The starting design is an antibody Fv whose heavy and light loops close around a charged loop and the neighboring strands of a DUF1918 domain-containing protein from Streptomyces. The structures are models, and every effect on binding is a prediction drawn from them rather than a measurement.

Target: MTGGGSGRGEESEEEPPEVAIGSAVRDLRDGRVGDVLDVRPGLVRLRPLCGGREWEAAPDEIRPLTPREQLSARLAAANARSRHPRP

Starting design: VH: QVQLQQSGPDVVRPGVSVKISCKGSGYSFTDFAIHWVKQSHAKSLEWIGVIDPEDGKTKYNQKFKGKAAITVDKSSSTAYLELARLTSEDSAIYYCASLMGGSETDYWGQGTSVTVSS VL: DIVLTQSPATLSVTPGDSVSLSCRASQTIDYSLHWYQQKSHESPRLLIKYASTRVSGIPSRFSGSGSGTDFTLSINSVETEDFGMYFCQQAYHLPLTFGAGTKLELK

The predicted pose of the binder on its target:
């Protein structure tokens, strides 16, 4: 068995690090980036950075953005709001 | 331009393993998770799993645990799928894909045909 | 696992016809439903994301609708380049799952 993400018994079975309300995460299912609105056992509620419909994910379906990713994603969201203001 | 370039087709005997590569270019490799998808002869599509190239964490479809191993080499911007102890049921086309990585669309590799022949 | 049931399995049409393809989920997936086109010997191509959002570059004759468990891909005035397989895929819950596909073919 190779290390680092291999199919060994220690792979993704472990709980991911806790996510904080207000932090940004990436959803591994479809690549969406969102803000954490609420955290309950087995369930995290998320909001798109540019507005839109909220969604839910299991904690093991998401990961926190790195600081660099977060800066980039928030800048992109701010630029999108400037071009397409909400009604 | 984003590209996912996969390794060429393999014809192998039952019982051996195969390792398929998927090299990403045209974007920051660690920005998007890499998914692997199997398409069998009947055209059905099955999700195998996903790797986050930032931290190497994986999630697997339970059907493929023990069969598939997904890894990444950040220095070469390449993800890998290894399939163990092949049987004829493993004969398929295997795709890597960057599914909706916060972008406008998905990107798919060209597919790698694996044929298990006795 | 969330099962996606596509119907019909095959649609035989003449260019210019308008058609609807159905995808039904075994449980609610809200709007987390994507539609793909796959032509012979090609990789899947994303057409519609999140039930109704057409991907940039996809012709306006393609549209998606639905939420919850019942979803529809509509093609207004089918063109010859549209023949091929169409798959729905849910991204609501892991494992990601696909429907078995609808084949769109020339009558």
């Amino acid at each position: 068995m190779t290390g680092g993400g291999s199919g060994r018994g220690e792979e993704s079975e472990e709980e991911p690090p806790e996510v904080a309300i207000g932090s940004a995460v990436r959803d591994l299912r479809d690549g969406r980036v969102g803000d954490v609105l609420d955290v309950r056992p087995g369930l995290v509620r998320l909001r798109p950075l540019c507005g839109g419909r909220e969604w839910e994910a299991a904690p093991d379906e998401i990961r926190p953005l790195t600081p660099r990713e977060q800066l980039s994603a928030r800048l992109a969201a701010a630029n999108a709001r400037s071009r397409h203001p909400r009604p | 331009q984003v590209q996912l370039q996969q390794s060429g087709p393999d014809v192998v005997r039952p019982g051996v393993s195969v390792k398929i590569s998927c090299k990403g270019s045209g974007y920051s490799f660690t920005d998007f998770a890499i998914h692997w998808v199997k398409q069998s002869h009947a055209k059905s599509l099955e999700w195998i799993g996903v790797i986050d190239p930032e931290d190497g964490k994986t999630k697997y479809n339970q059907k493929f645990k023990g069969k598939a191993a997904i890894t990444v080499d950040k220095s070469s911007s390449t993800a890998y799928l290894e399939l163990a102890r092949l049987t004829s049921e493993d004969s398929a086309i295997y795709y890597c894909a960057s599914l909706m990585g916060g972008s406008e669309t998905d990107y798919w590799g060209q597919g790698t045909s694996v044929t298990v022949s006795s | 696992d969330i099962v996606l049931t596509q119907s019909p399995a095959t649609l035989s049409v003449t260019p210019g016809d308008s058609v609807s393809l159905s995808c039904r989920a075994s449980q609610t997936i809200d709007y987390s439903l994507h539609w793909y086109q796959q032509k012979s010997h090609e990789s899947p191509r994303l057409l519609i994301k999140y039930a109704s959002t057409r991907v940039s570059g996809i012709p306006s004759r393609f549209s998606g609708s639905g939420s919850g468990t019942d979803f529809t891909l509509s093609i207004n005035s089918v063109e010859t380049e549209d023949f091929g397989m169409y798959f729905c895929q849910q991204a609501y819950h892991l494992p990601l799952t696909f429907g078995a596909g609808t084949k769109l073919e020339l009558k």

Numbering runs sequentially along each chain. The target's Leu28, Arg29 and Asp30 lie at the center of the site. Heavy His35 hydrogen-bonds to the Leu28 backbone, light Tyr92 uses its own backbone to bond to Arg29, and light Tyr50 bonds to Asp30 and Arg32. Farther out, heavy Asp52 and Lys59 form salt bridges with the target's Arg63 and Asp60. This design is the first reference, and each variant is built on and compared with the reference of the moment.

Predicted binding with light A91F worsens. Ala91, in CDR-L3, rests against the target's Asp30, whereas the phenylalanine variant has no reliable pose. A rigid aromatic ring may fit poorly so close to the central loop.

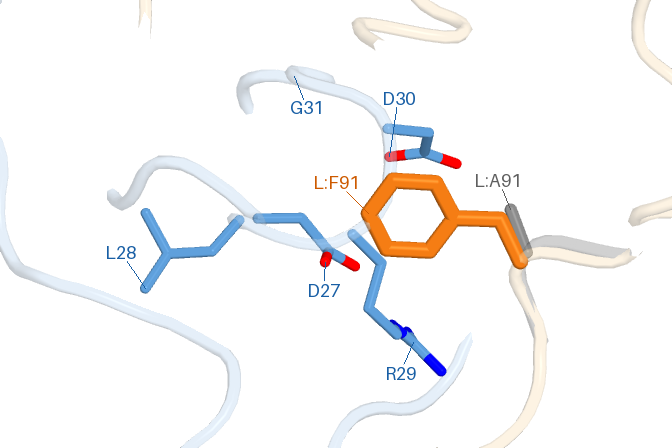
Light A91F is laid onto the earlier pose near target Arg29 and Asp30, with the old side chain gray, the new one orange and the target's residues blue. These views use one predicted model apiece and draw its polar contacts as dashes; some don't hold up in repeat predictions, and the text doesn't count them.

For the variant with heavy F32I, light A91G and light L96F, the computed affinity declines. In the reference, heavy Phe32 grazes the target's Arg26, light Ala91 meets Asp30, and light Leu96 brushes Arg29. The variant cannot be placed with confidence, so neither new contacts nor a responsible edit can be identified.

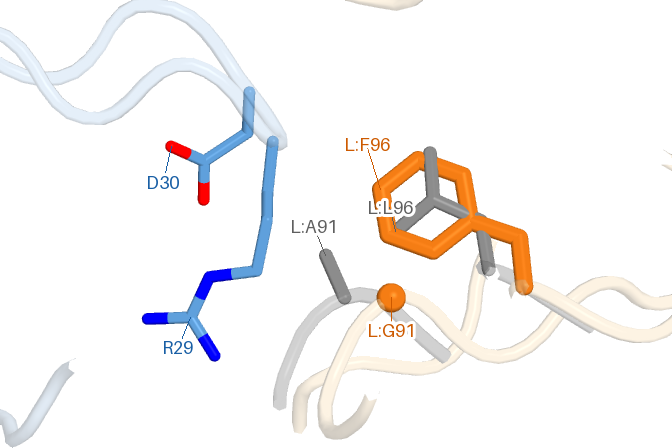
Light A91G and L96F are shown with target Arg29 and Asp30.

With heavy L99P and light A91S, the binder is predicted to outperform the reference by a wide margin. In CDR-H3, Leu99 only skims the target's Asp30 and Gly31, while proline packs against Asp30. Light Ser91 sits loosely beside Arg29 and Asp30. Heavy Phe32 now presses on the target's Arg26 and heavy Asp31 gains a backbone hydrogen bond to Arg63, although heavy Asp52 loses its packing there. Proline may brace the loop in a useful shape, but the edits share the credit. Both enter the new reference.

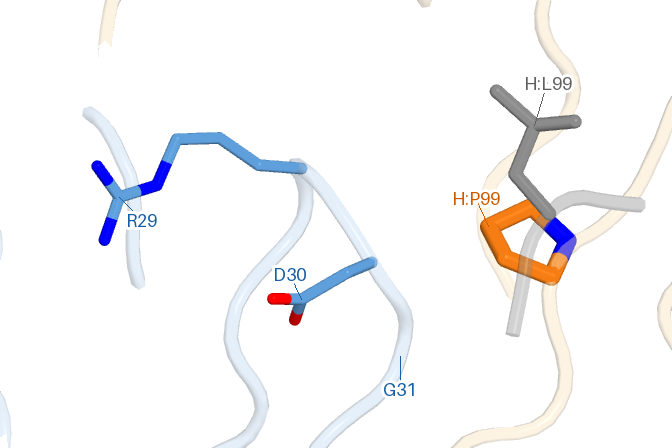
Heavy L99P is shown with target Arg29, Asp30 and Gly31.

What light L96R does to modeled binding is reduce it sharply. Leucine lightly touches the target's Arg29, and arginine hydrogen-bonds to that residue's backbone. The pose shifts, however, costing heavy Asp31 its bond to the target's Arg63 and bringing heavy Glu54 near the like-charged Glu69. A long, positive side chain beside a target arginine probably costs more than the new bond returns.

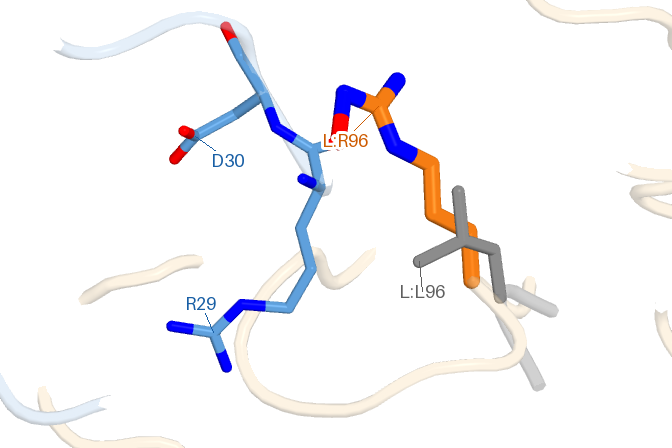
Light L96R is shown with target Arg29 and Asp30.

Heavy H35Y gives a binder predicted to be severely impaired. His35, in CDR-H1, bonds to the target's Leu28 backbone and lies against Arg29. Tyrosine bonds to the backbones of both, but the binder moves and heavy Asp31 loses contacts with the target's Arg63 and Glu69. The longer ring apparently reaches its partners at the expense of the surrounding fit.

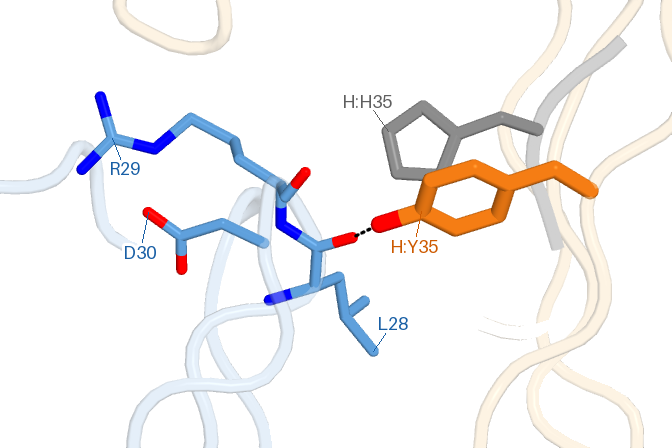
Heavy H35Y is shown with target Leu28, Arg29 and Asp30.

Predicted binding with heavy K57S, light Y50F and light S91Y worsens greatly, and no dependable pose emerges. In the reference, heavy Lys57 bonds to the target's Asp60 backbone and light Tyr50 to Asp30 and Arg32. Serine has less reach than lysine, phenylalanine lacks the hydroxyl, and light position 91 again receives a ring beside the central loop. Any of these could contribute.

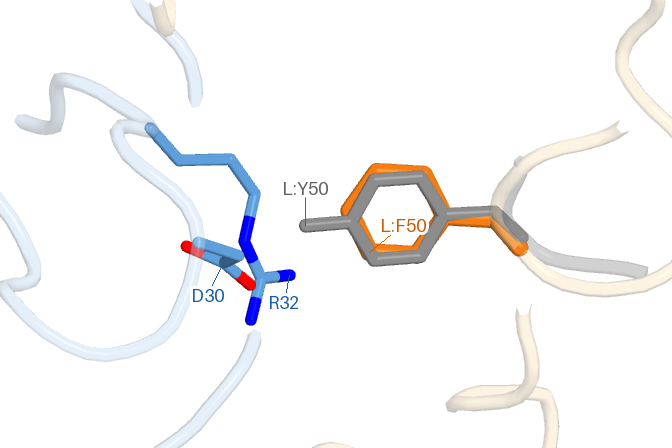
Light Y50F is laid onto the earlier pose beside target Asp30 and Arg32.

For the light S91L variant, the computed affinity improves. Serine scarcely reaches the target's Arg29 and Asp30. With leucine, the backbone at this position hydrogen-bonds to Arg29, and light Leu94 gains packing against the target's Glu61. A flexible aliphatic side chain may fill the space and settle CDR-L3 in a way the aromatic rings cannot. This variant becomes the reference.

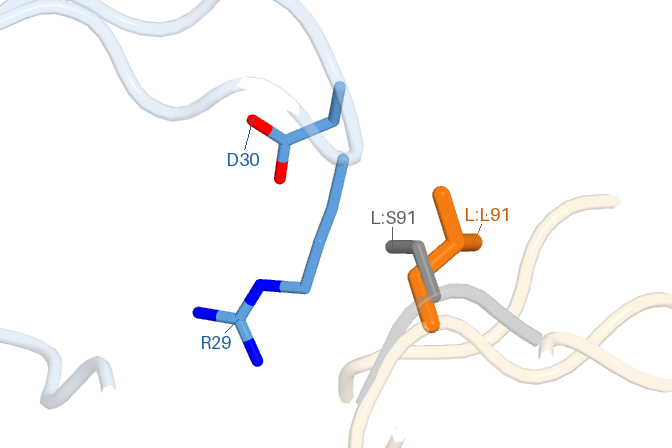
Light S91L is shown with target Arg29 and Asp30.

With heavy K59L and light L94M, the binder is expected to fall far short of the reference. Heavy Lys59, in CDR-H2, pairs with the target's Asp60, and light Leu94 leans on Glu61. The variant's placement is too uncertain to read. Leucine cannot form the salt bridge, which is a plausible cause, though the edits are not separated here.

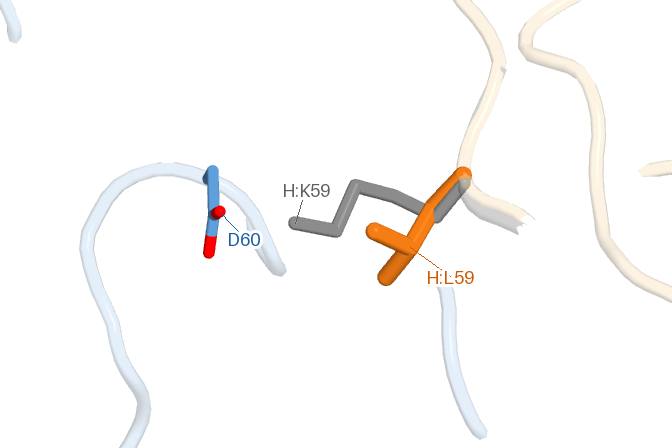
Heavy K59L is laid onto the earlier pose next to target Asp60.

The effect of heavy K59R with heavy P99K is to reduce predicted binding. Arg59 keeps the salt bridge to the target's Asp60 and adds a bond to its backbone. Lys99 packs on the target's Asp30, as proline does, without forming a salt bridge. Light Tyr31 gains a bond to the target's Arg53, while light Leu91 loses its bond to Arg29. The contacts do not clearly explain the decline, though the loss of proline's rigidity may matter.

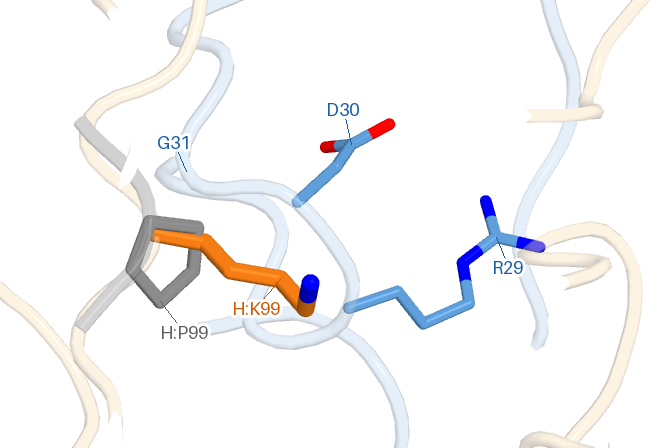
Heavy P99K is shown near target Arg29, Asp30 and Gly31, with the old binder laid onto the new pose.

For heavy A33V with light Y92F, the modeled verdict is a heavily impaired binder. Ala33, in CDR-H1, fits against the target's Leu28, but valine makes only glancing contact with Arg26, Leu28 and Gly31. Light Phe92 retains the backbone bond to the target's Arg29. The pose shifts, and heavy Asp31 and Phe32 lose contacts with the target's Arg63, Glu69 and Arg26. Valine's branch may wedge the surfaces apart, although an effect of the missing tyrosine hydroxyl cannot be excluded.

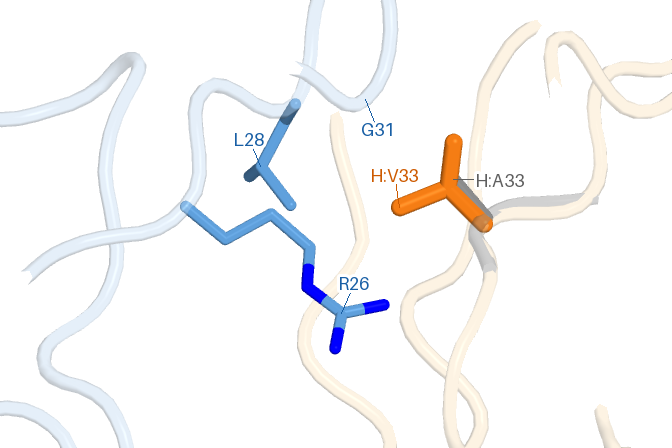
Heavy A33V is shown near target Arg26, Leu28 and Gly31, with the old binder laid onto the new pose.

Computed binding with heavy P99W and light Y31L worsens steeply. Tryptophan keeps the packing on the target's Asp30 and adds a main-chain bond to Gly31. Leucine, in CDR-L1, takes over tyrosine's contact with the target's Arg53, and light Leu91 loses its bond to Arg29. These modest changes leave the size of the drop unexplained. Giving up either the proline or an aromatic face against arginine could be costly.

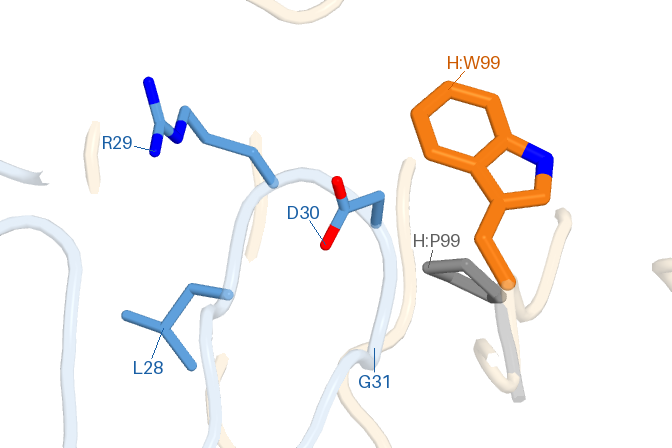
Heavy P99W is shown with target Leu28, Arg29, Asp30 and Gly31.

For the variant with heavy F32Y, K57R and G102D, the predicted affinity improves. Tyr32 preserves the ring contact with the target's Arg26. Lys57 has no steady partner in this reference, whereas arginine reaches the target's Pro16 and bonds to the Ile62 backbone. Asp102 brushes the target's Arg32 and Val33, where glycine has no lasting contact. Arginine's new contacts are the most visible gain, but no edit is isolated. Light Leu91 loses its bond to the target's Arg29 here too, so that bond does not appear essential. All three edits pass into the reference.

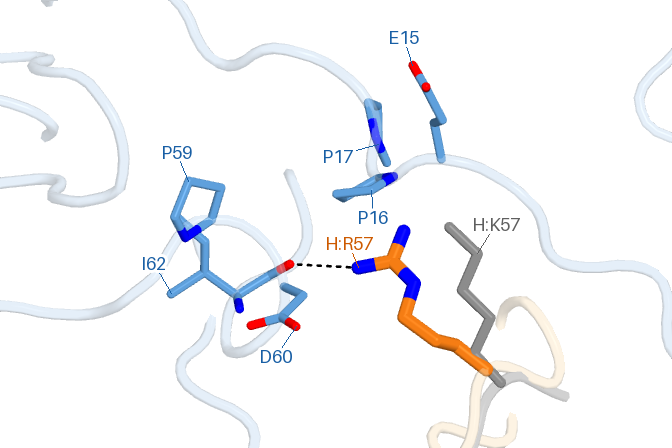
Heavy K57R is shown with target Pro16, Asp60 and Ile62.

With heavy E54S and G101N, the binder is modeled to perform much like the reference. Glu54, in CDR-H2, lies against the target's Arg63 and Thr66, while serine just reaches Arg63. In CDR-H3, Asn101 trades glycine's main-chain bond to the target's Asp30 for packing on Gly31 and Arg32. Both positions seem tolerant, unless the effects cancel. The reference stays.

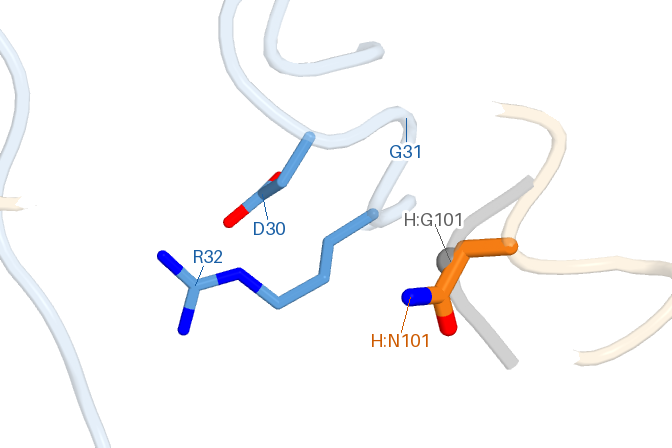
Heavy G101N is shown with target Asp30, Gly31 and Arg32.

What heavy G101F and light L94M do to predicted binding is essentially nothing. Phe101 makes the same trade as asparagine. Light Leu94 now rests on the target's Arg29, and methionine extends this contact to Leu28 and Glu61, with a backbone bond to the latter. The broader contact brings no net gain, and neither edit is kept. Methionine's acceptability here does cast more suspicion on heavy K59L in their earlier pairing.

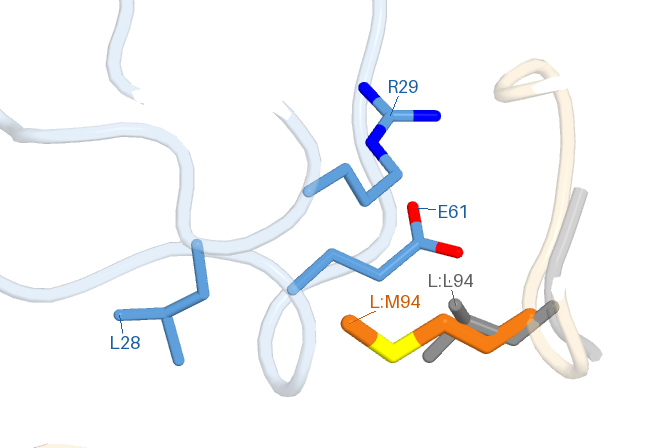
Light L94M is shown with target Leu28, Arg29 and Glu61.

Heavy G101P with light L91S yields a binder predicted to be badly impaired. Proline packs along the target's Asp30, Gly31 and Arg32, but glycine's main-chain bond is gone. Serine gives up leucine's packing on Asp30 and bonds through its backbone to Arg29. Asparagine and phenylalanine at heavy 101 also lose the glycine bond without evident harm, so proline's backbone constraint is a likelier burden, along with undoing the favorable light-chain leucine.

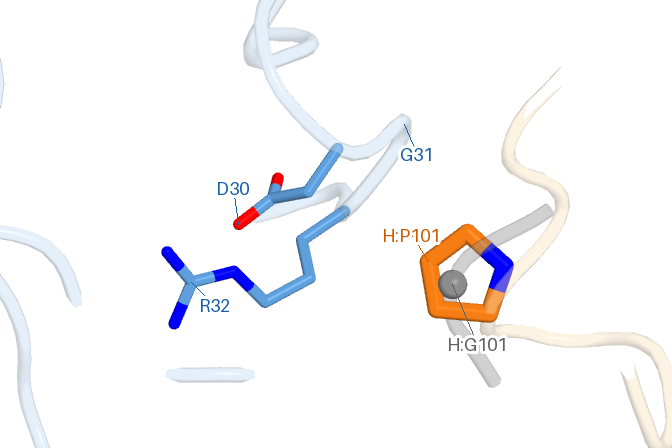
Heavy G101P is shown with target Asp30, Gly31 and Arg32.

Expected binding with heavy S28D and E54N holds. In CDR-H1, aspartate replaces serine's hydrogen bond to the target's Arg68 with a salt bridge and packing. Asn54 keeps the contact with the target's Arg63 but loses Thr66. A charge pair at the rim may gain little because water competes for both partners, or the edits may offset each other. The reference is unchanged.

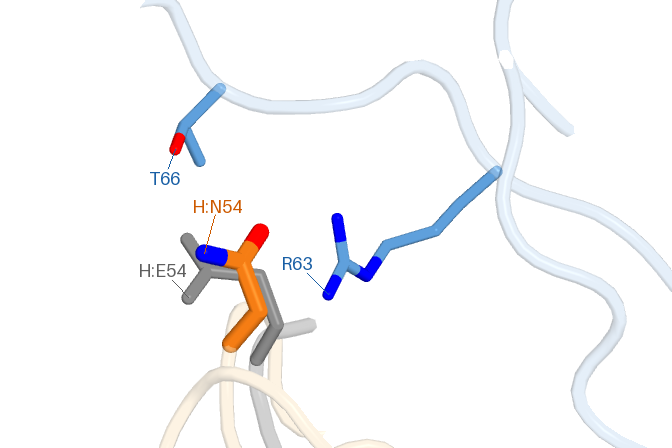
Heavy E54N is shown with target Arg63 and Thr66.

The best design overall is this last reference, which carries heavy F32Y, K57R, L99P and G102D together with light A91L. Its modeled interface is confident, and it is predicted to bind far better than the starting design.

Final design: VH: QVQLQQSGPDVVRPGVSVKISCKGSGYSFTDYAIHWVKQSHAKSLEWIGVIDPEDGRTKYNQKFKGKAAITVDKSSSTAYLELARLTSEDSAIYYCASPMGDSETDYWGQGTSVTVSS VL: DIVLTQSPATLSVTPGDSVSLSCRASQTIDYSLHWYQQKSHESPRLLIKYASTRVSGIPSRFSGSGSGTDFTLSINSVETEDFGMYFCQQLYHLPLTFGAGTKLELK

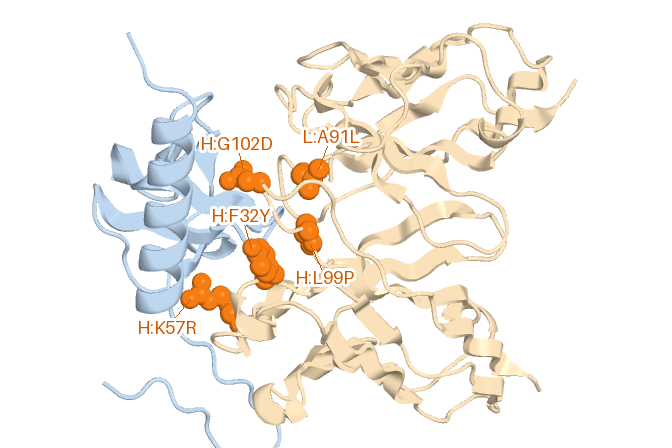
The final complex shows the target in pale blue and the binder in pale orange, with side chains that differ from the start as orange spheres.

The predictions favor a close, undisturbed fit around the target's Leu28, Arg29 and Asp30. That means histidine at heavy 35 and aliphatic leucine at light 91, and probably a small alanine at heavy 33 and proline at heavy 99. Light Tyr50 and the backbone of light Tyr92 supply hydrogen bonds, while rings at heavy 32 and light 31 lie against the target's Arg26 and Arg53. Around this core, the favored design pairs heavy Asp31, Asp52 and Lys59 with the target's Arg68, Arg63 and Asp60, and uses a long arginine at heavy 57 to reach Pro16 and Ile62. Heavy 28, 54 and 101 and light 94 appear more forgiving.

The predictions disfavor aromatic rings at light 91, arginine at light 96 and tyrosine at heavy 35. Less directly, they count against proline at heavy 101 and the loss of positive charge at heavy 59. On this target, an added hydrogen bond appears to be poor compensation for displacing the rest of the interface.